The surface this antibody Fv covers is a patchwork of strands, helices and loops, with aromatic and aliphatic side chains lying beside acidic ones. It belongs to the ribosomal silencing factor RsfS from Ichthyocystis. Every structure and binding outcome here comes from computation, and nothing has been measured.

Target sequence: MDDLLHQLIINTLETHKAQDVVFLDTSSFSTIFDSMIVASVGNPRHVQALGRYLVEALRKDKYQIVGVEGEGDGNWILIDAGVTIIHIMLTEVREYYAIEELWNKSPGSSRK

Starting antibody: VH: EVQLQESGAELMKPGASVKISCKATGYTFTDYYMEWIKQRPGHSLEWIGEIDPKKGYTYYNEKVKGKVTFTADASSNTAYMQLSSLTSEDSAVYYCARNKLGDSYWGQGTTLTVSS VL: DIELTQSPATLSVTPGDSVSLSCRASQSVVYLLHWYQQKSHESPRLLIKYTDELESGIPSRFSGSGSGTDFTLSINSVETEDFGVYFCQQAIPGRRTFGGGTKLDIK

This is the structural model for those sequences.
């Protein structure tokens, strides 16, 4: 677990007014990544701005960015920071898909 | 048992409009988005978009902007996709689907043929 | 736009063989990758969701693996009912892309 990386991500999101920032330790459920951070905001422009701010913060501190998806539509941005995955979503999109339910179960559980 | 039943095959002329329906049974219609997917002969699947039948919000693939309109009628548990200004490029099988996390249900497909 | 490249385009196998089908994304999709099977004249059927989670009712001979840009669908001991076309899909809302497909022929 990279506490400095998580702290940078959470601080960046909170500084730029993301809501309901949730950290999930996924290391017991996934061999692909160790942690996931989910945040939401109320409009597409704010989703896009958060994505840009987070990418800039990660680059400034020399963290690897493997990929960024969804920047252009403002509904759901996925940022792959290697061991940590970040989801930035519209509030209604987050509520509908409820993706953190896939990962907040006992080890070995699937989505309910 | 969840079932999605689409309307029958359509033969249309270029420039016309067509409305394809998808009737849902076996679940609470307004609790799930309805997706639409296109498959041209010999081509892969192409996601067109989806509608929230409770709130009426629609989400479209940018490639179909201005071509496609989704609606939903909660009283009949039916989703609709309207295609306008038809061209031969619109000839395809069109599927409705409910593909939320952990679930996957597809209609049988509606074949649209646009002939000059 | 993310492109999904599937290979090979066609794979001919004898029942009982084990095979792997490849899907490569032009950019990382992390884990948001699904696999579908489509038999002739049928709607697609979801096989594997989120890289490696087997859909309910799918035989355990199917499995998925991969991460980032490189993903694999594996079939252990192919059965005659498995032939058809296999598609990968990245599932981020607002832009969902399918691969071009791999046709599995049984010979």
């Amino acid at each position: 677990m990279d506490d400095l990386l998580h702290q940078l991500i959470i601080n960046t999101l909170e500084t730029h007014k993301a809501q309901d920032v949730v950290f999930l330790d996924t290391s017991s459920f996934s061999t692909i990544f160790d942690s996931m951070i989910v945040a939401s905001v109320g409009n597409p422009r704010h989703v896009q701005a958060l994505g840009r701010y987070l990418v800039e913060a990660l680059r400034k501190d020399k963290y690897q960015i493997v990929g960024v998806e969804g920047e252009g539509d403002g509904n759901w941005i996925l940022i792959d920071a290697g061991v940590t995955i970040i989801h930035i979503m519209l509030t209604e999109v987050r509520e509908y898909y409820a993706i953190e339910e896939l990962w907040n179960k006992s080890p070995g559980s699937s989505r309910k | 048992e969840v079932q999605l039943q689409e309307s029958g095959a359509e033969l249309m002329k270029p420039g016309a409009s067509v409305k394809i329906s998808c009737k849902a049974t076996g679940y609470t219609f307004t609790d799930y988005y309805m997706e639409w997917i296109k498959q041209r002969p010999g081509h892969s699947l192409e996601w067109i978009g989806e509608i929230d039948p409770k709130k009426g919000y629609t989400y479209y693939n940018e490639k179909v902007k201005g071509k496609v309109t989704f609606t939903a009628d909660a009283s009949s548990n039916t989703a609709y996709m309207q295609l306008s200004s038809l061209t031969s490029e619109d000839s395809a099988v069109y599927y409705c689907a409910r593909n939320k996390l952990g679930d996957s249900y597809w209609g049988q497909g509606t074949t649209l043929t646009v002939s000059s | 736009d993310i492109e999904l490249t599937q290979s090979p385009a066609t794979l001919s196998v004898t029942p009982g063989d084990s095979v792997s089908l490849s899907c490569r994304a032009s950019q990382s999709v992390v884990y948001l990758l699904h696999w579908y099977q489509q038999k002739s004249h049928e709607s697609p059927r979801l096989l594997i969701k989120y890289t490696d989670e087997l859909e309910s009712g799918i035989p355990s001979r199917f499995s998925g693996s991969g991460s980032g840009t490189d993903f694999t669908l594996s079939i252990n001991s192919v059965e005659t009912e498995d032939f058809g076309v296999y598609f990968c899909q990245q599932a981020i809302p607002g832009r969902r892309t399918f691969g071009g497909g791999t046709k599995l022929d049984i010979k």

Numbering runs sequentially along each chain. Antibody residues are marked VH or VL, and unmarked residues belong to the target. Each design is compared with the parent, the best version so far.

## Design 1: both chains

What happens with VH Tyr59Phe, VH Leu101Tyr, VL Ser28Asp and VL Arg95Asn together?

Result: Predicted binding is much weaker, and no reliable pose emerges. In the parent, VH Leu101 rests against Tyr97 and Ile99, and VL Ser28 hydrogen-bonds to Asp80. An aspartate facing Asp80 could be repelled, but no single swap can be blamed.

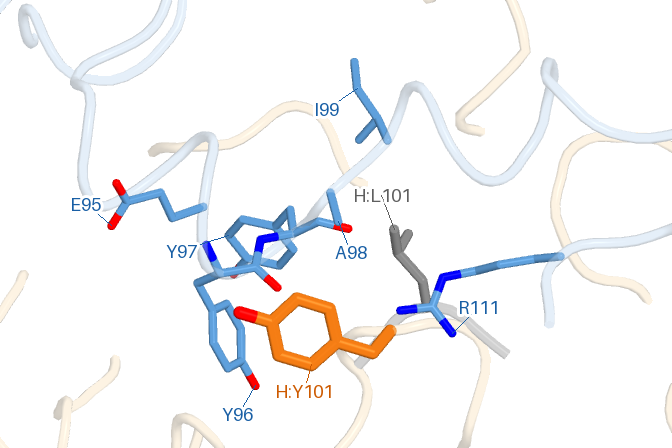
VH Leu101Tyr, overlaid on the parent's pose near Tyr96, Tyr97 and Ile99, with the old side chain gray, the new one orange and target residues blue. Here and below, any dashes link polar atoms that lie close in one sampled model; the text counts only contacts that most of the models share.

## Design 2: three loops

How do VH Lys100Ile, VL Val30Ile, VL Ile92Lys and VL Arg96Trp fare as a set?

Result: Predicted affinity decreases, and the pose is again uncertain. The set removes the side chains that hydrogen-bond to Tyr97 (VL Arg96) and the Tyr96 backbone (VH Lys100), which may contribute.

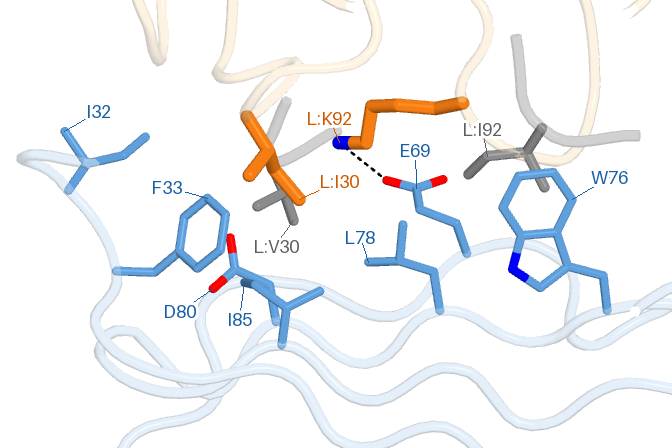
VL Val30Ile and VL Ile92Lys near Phe33, Glu69, Leu78 and Asp80.

## Design 3: arginines and aliphatics

What about VH Tyr59Arg with VL Gln27Arg, VL Tyr50Ile and VL Gly94Leu?

Result: Predicted binding is stronger, making this the new parent. Two marginal contacts become salt bridges: VH Arg59 to Asp73 and VL Arg27 to Glu69. VL Leu94 settles against Asp73, while VL Ile50 meets Trp103 where the tyrosine met Leu102. Complementing the acidic residues may help, but the credit belongs to the group.

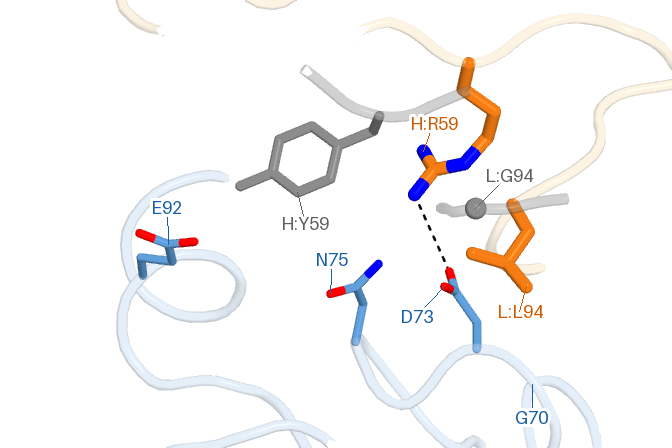
VL Gly94Leu and VH Tyr59Arg near Asp73, Asn75 and Glu92.

## Design 4: an added methyl

What does VL Ser28Thr do in CDR-L1?

Result: Predicted affinity falls. Threonine leans on Val66 and gives up serine's hydrogen bond to Asp80, while VH Leu101 loses Ile99 and Leu102. The branched side chain probably positions its hydroxyl less well.

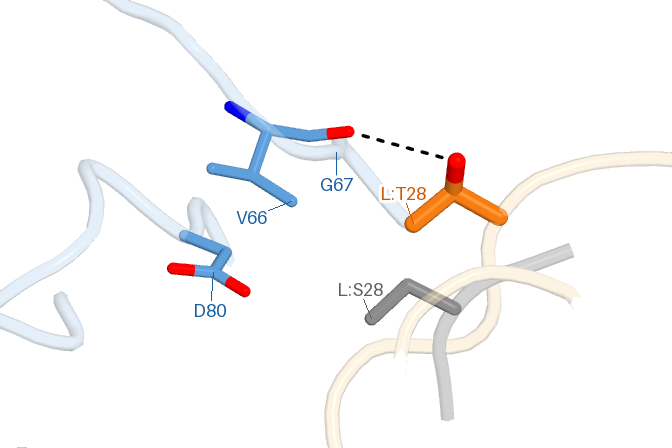
VL Ser28Thr near Val66, Gly67 and Asp80.

## Design 5: a longer branch

How does VL Val30Leu fare in the same loop?

Result: Binding is predicted to be weaker. Valine nestles among Phe33, Leu78, Asp80 and Ile85, whereas leucine holds no lasting contact. This largely hydrophobic spot appears to have little room for extra length.

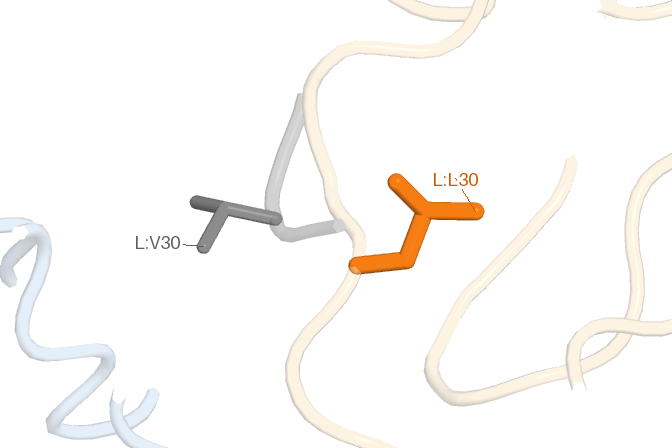
VL Val30Leu, with the parent overlaid on the new pose and no target residue near enough to draw.

## Design 6: lysine to isoleucine

What does VH Lys100Ile do alone in CDR-H3?

Result: Predicted affinity decreases. Isoleucine still lies against Tyr96 and Tyr97, but it has no amine to bond with the Tyr96 backbone. Packing alone seems insufficient here.

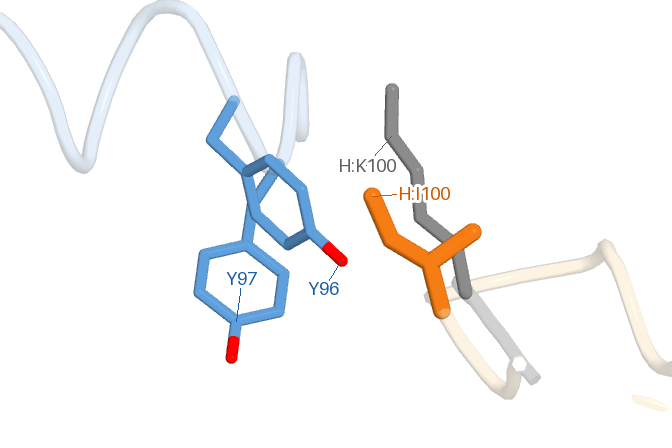
VH Lys100Ile beside Tyr96 and Tyr97.

## Design 7: a ring in CDR-H2

What follows from VH Arg59Phe?

Result: Predicted binding is essentially unchanged, and the parent stays. The Asp73 salt bridge disappears and phenylalanine only grazes Asn75, so that bridge looks dispensable.

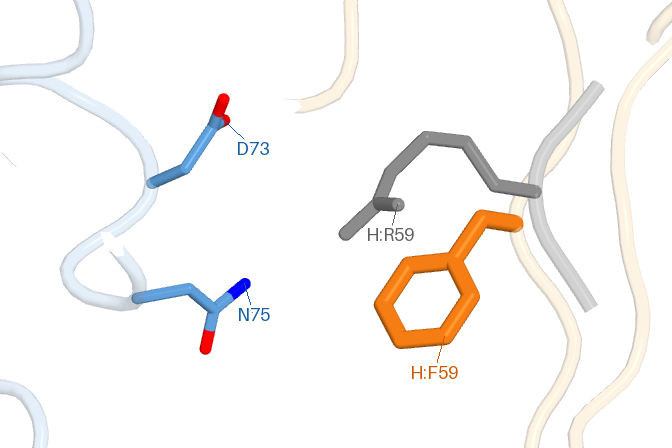
VH Arg59Phe near Asp73 and Asn75.

## Design 8: an added hydroxyl

What does VL Ala91Ser do in CDR-L3?

Result: Predicted affinity increases, and the serine is carried forward. Neither residue makes steady contact with the target. Nearby VL Pro93 gains Leu78 while VH Leu101 loses Ile99. The loop may have adjusted, but the contacts offer no clear explanation.

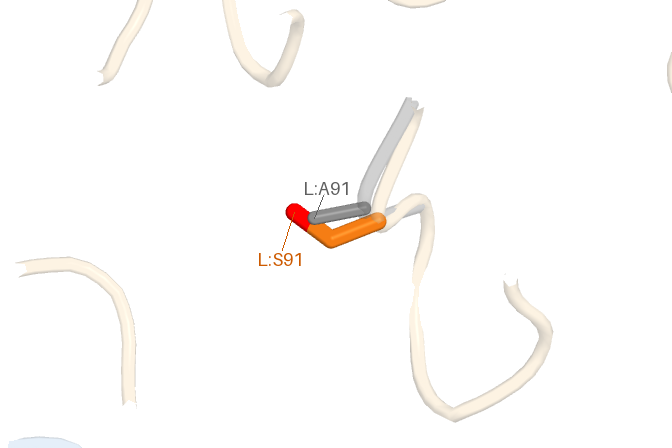
VL Ala91Ser, with no target residue near enough to draw.

## Design 9: a ring in CDR-H3

How about VH Lys100Tyr?

Result: Predicted binding is far weaker. Tyrosine keeps the packing and hydrogen-bonds to the backbones of both Tyr96 and Tyr97, so lost contacts cannot explain this. Like isoleucine, it lacks lysine's charge and flexibility, which may be what matters.

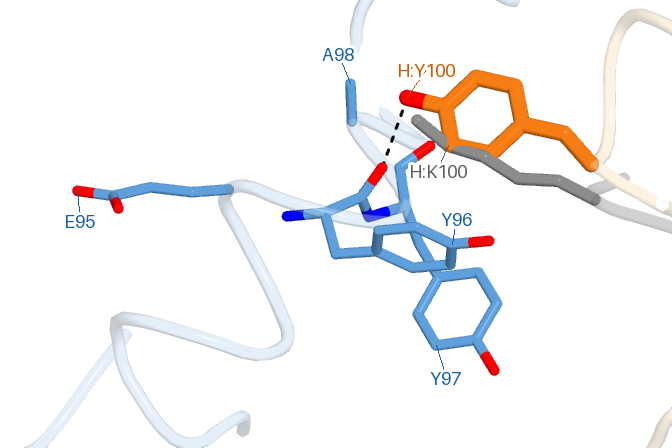
VH Lys100Tyr beside Glu95, Tyr96 and Tyr97.

## Design 10: related side chains

What comes of VH Asp31Asn, VH Leu101Ile, VL Leu32Ile and VL Leu94Phe?

Result: Predicted affinity drops. VL Phe94 adds Asp73 and Trp76 to leucine's contacts, but VH Ile101 misses Leu102, and VL Tyr31 no longer packs against His87. The other two swaps stay peripheral. The losses may outweigh the gains, though no swap is isolated.

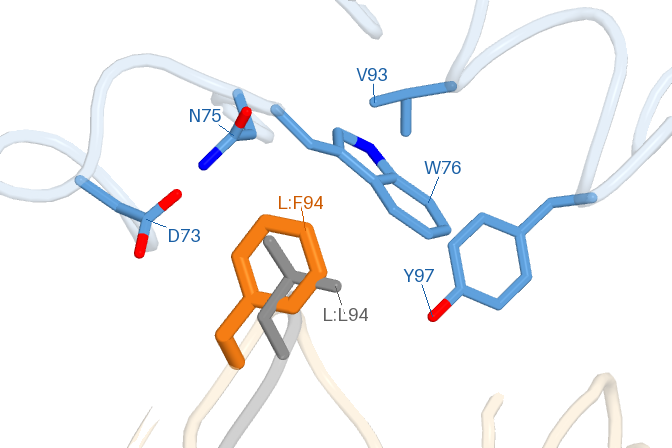
VL Leu94Phe near Asp73, Asn75, Trp76 and Tyr97.

## Design 11: three rings and a serine

What if VH Lys55Tyr, VH Arg59Tyr, VL Val30Phe and VL Ile92Ser are combined?

Result: Binding is predicted to be much weaker. VH Lys55 and VH Arg59 give up salt bridges to Glu92 and Asp73, and VL Ser92 loses isoleucine's contact with Glu69. VL Phe30 leaves Phe33 and spreads toward Gly67 and Glu69, while VL Ser28 loses its bond to Asp80. Crowding in CDR-L1 is one plausible cause among several.

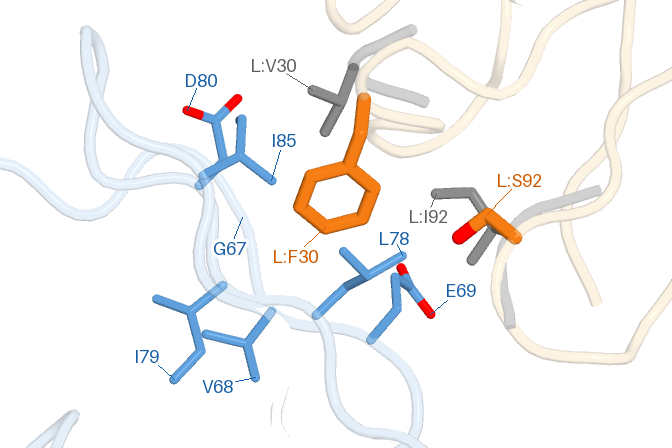
VL Val30Phe and VL Ile92Ser near Glu69, Leu78, Asp80 and Ile85.

## Design 12: smaller VL side chains

How do VL Arg27Asn, VL Tyr31Leu, VL Leu94Ser and VL Arg96Asn perform?

Result: Predicted binding is weaker, and the pose moves. VL Tyr31 touches Phe33, Met36 and Trp103 and hydrogen-bonds to His87, but leucine keeps only Trp103. VL Asn27 trades the Glu69 salt bridge for a hydrogen bond, and VL Asn96 no longer reaches Tyr97. Any of these could contribute.

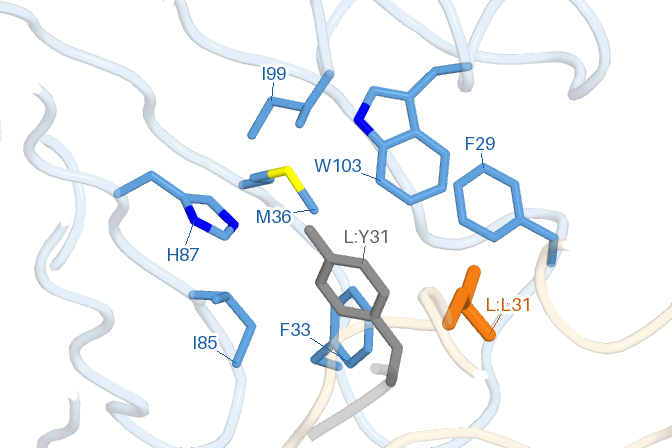
VL Tyr31Leu among Phe33, Met36, His87 and Trp103.

## Design 13: lysine to arginine

What does VH Lys100Arg do?

Result: Predicted affinity holds steady, so lysine remains. Arginine reproduces both the bond to the Tyr96 backbone and the packing against Tyr96 and Tyr97. With designs 6 and 9, this suggests a preference for a long, positive side chain.

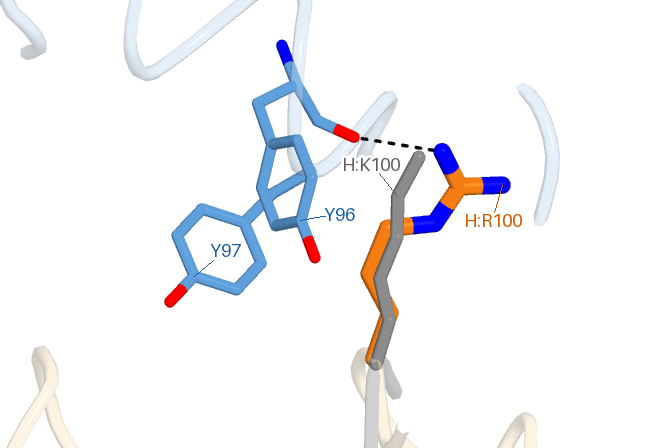
VH Lys100Arg beside Tyr96 and Tyr97.

## Design 14: a shorter acid

How does VH Glu50Asp fare in CDR-H2?

Result: Predicted binding stays about level, and the parent is kept. Glutamate only brushes Tyr97, and aspartate makes no steady contact. The bonds from VH Arg59 to Asp73 and VL Arg96 to Tyr97 go, perhaps offset by VH Asn99 gaining a backbone hydrogen bond with Tyr96 and VH Leu101 reaching Trp76.

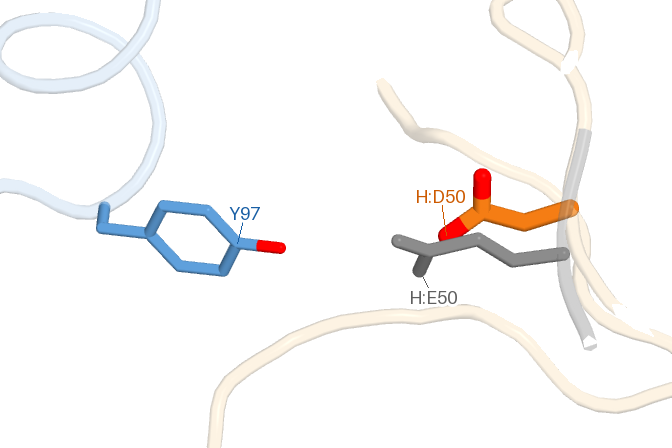
VH Glu50Asp near Tyr97.

## Design 15: leucine to methionine

What about VL Leu94Met in CDR-L3?

Result: There is little change in predicted affinity, and leucine stays. Leucine lies against Asn75 and Tyr97, while methionine merely skims Asp73, so this packing appears to count for little.

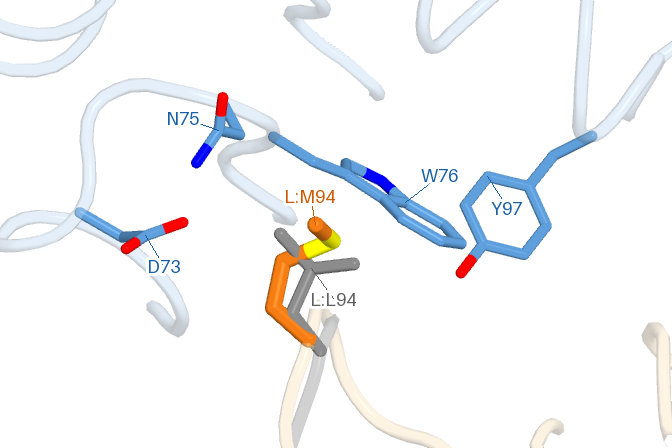
VL Leu94Met near Asp73, Asn75 and Tyr97.

## Design 16: a proline in CDR-L1

What does VL Val30Pro do?

Result: Predicted binding is stronger, and the swap is kept. Proline retains Leu78, Asp80 and Ile85 but loses Phe33, so the contacts alone do not explain the gain. Its compact ring may stiffen the loop while fitting a space that seems awkward for larger residues.

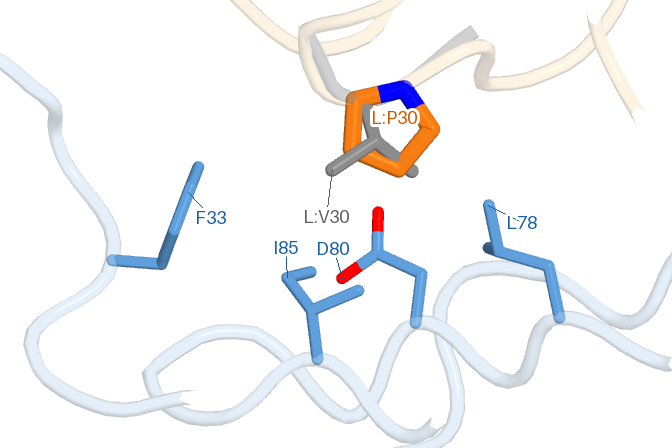
VL Val30Pro near Phe33, Leu78, Asp80 and Ile85.

## What RsfS wants from a binder

Design 16 is the best overall, with a confidently modelled interface and much stronger predicted binding than the start. It carries VH Tyr59Arg and the VL swaps Gln27Arg, Val30Pro, Tyr50Ile, Ala91Ser and Gly94Leu.

Final antibody: VH: EVQLQESGAELMKPGASVKISCKATGYTFTDYYMEWIKQRPGHSLEWIGEIDPKKGYTRYNEKVKGKVTFTADASSNTAYMQLSSLTSEDSAVYYCARNKLGDSYWGQGTTLTVSS VL: DIELTQSPATLSVTPGDSVSLSCRASRSVPYLLHWYQQKSHESPRLLIKITDELESGIPSRFSGSGSGTDFTLSINSVETEDFGVYFCQQSIPLRRTFGGGTKLDIK

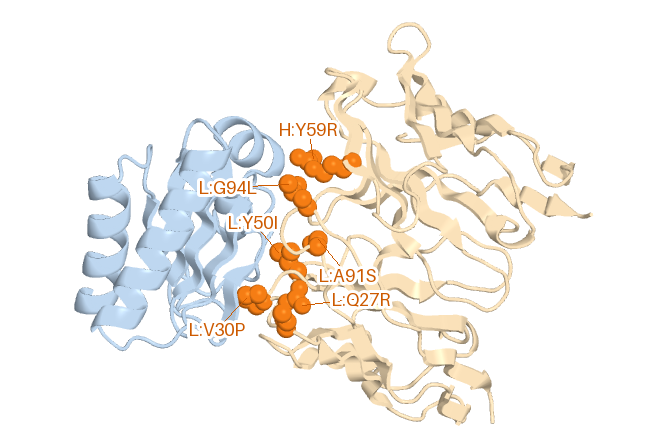
The final complex, with the target pale blue, the antibody pale orange and the side chains changed from the start as orange spheres.

On the target's strands, the predictions favor a compact residue at VL position 30, preferably proline, against Leu78 and Ile85, and serine at VL position 28 to bond with Asp80. Beside them, VL Tyr31 spans Phe33, Met36, His87 and Trp103, and VL Arg27 pairs with Glu69. Both look worth keeping, although neither is tested alone.

At the helix bearing Tyr96 and Tyr97, the predictions favor lysine or arginine at VH position 100, flanked by packing from VH Tyr33 and VH Leu101. Serine is preferred to alanine at VL position 91 despite making no steady contact. The final model also pairs VL Asp52 with Arg111 and VL Glu53 with Lys105, though no swap probes either bridge. VH positions 50 and 59 and VL position 94 tolerate the single swaps tried.

The predictions argue against extra bulk at VL positions 28 and 30, and against isoleucine or tyrosine at VH position 100, even when the replacement makes more contacts.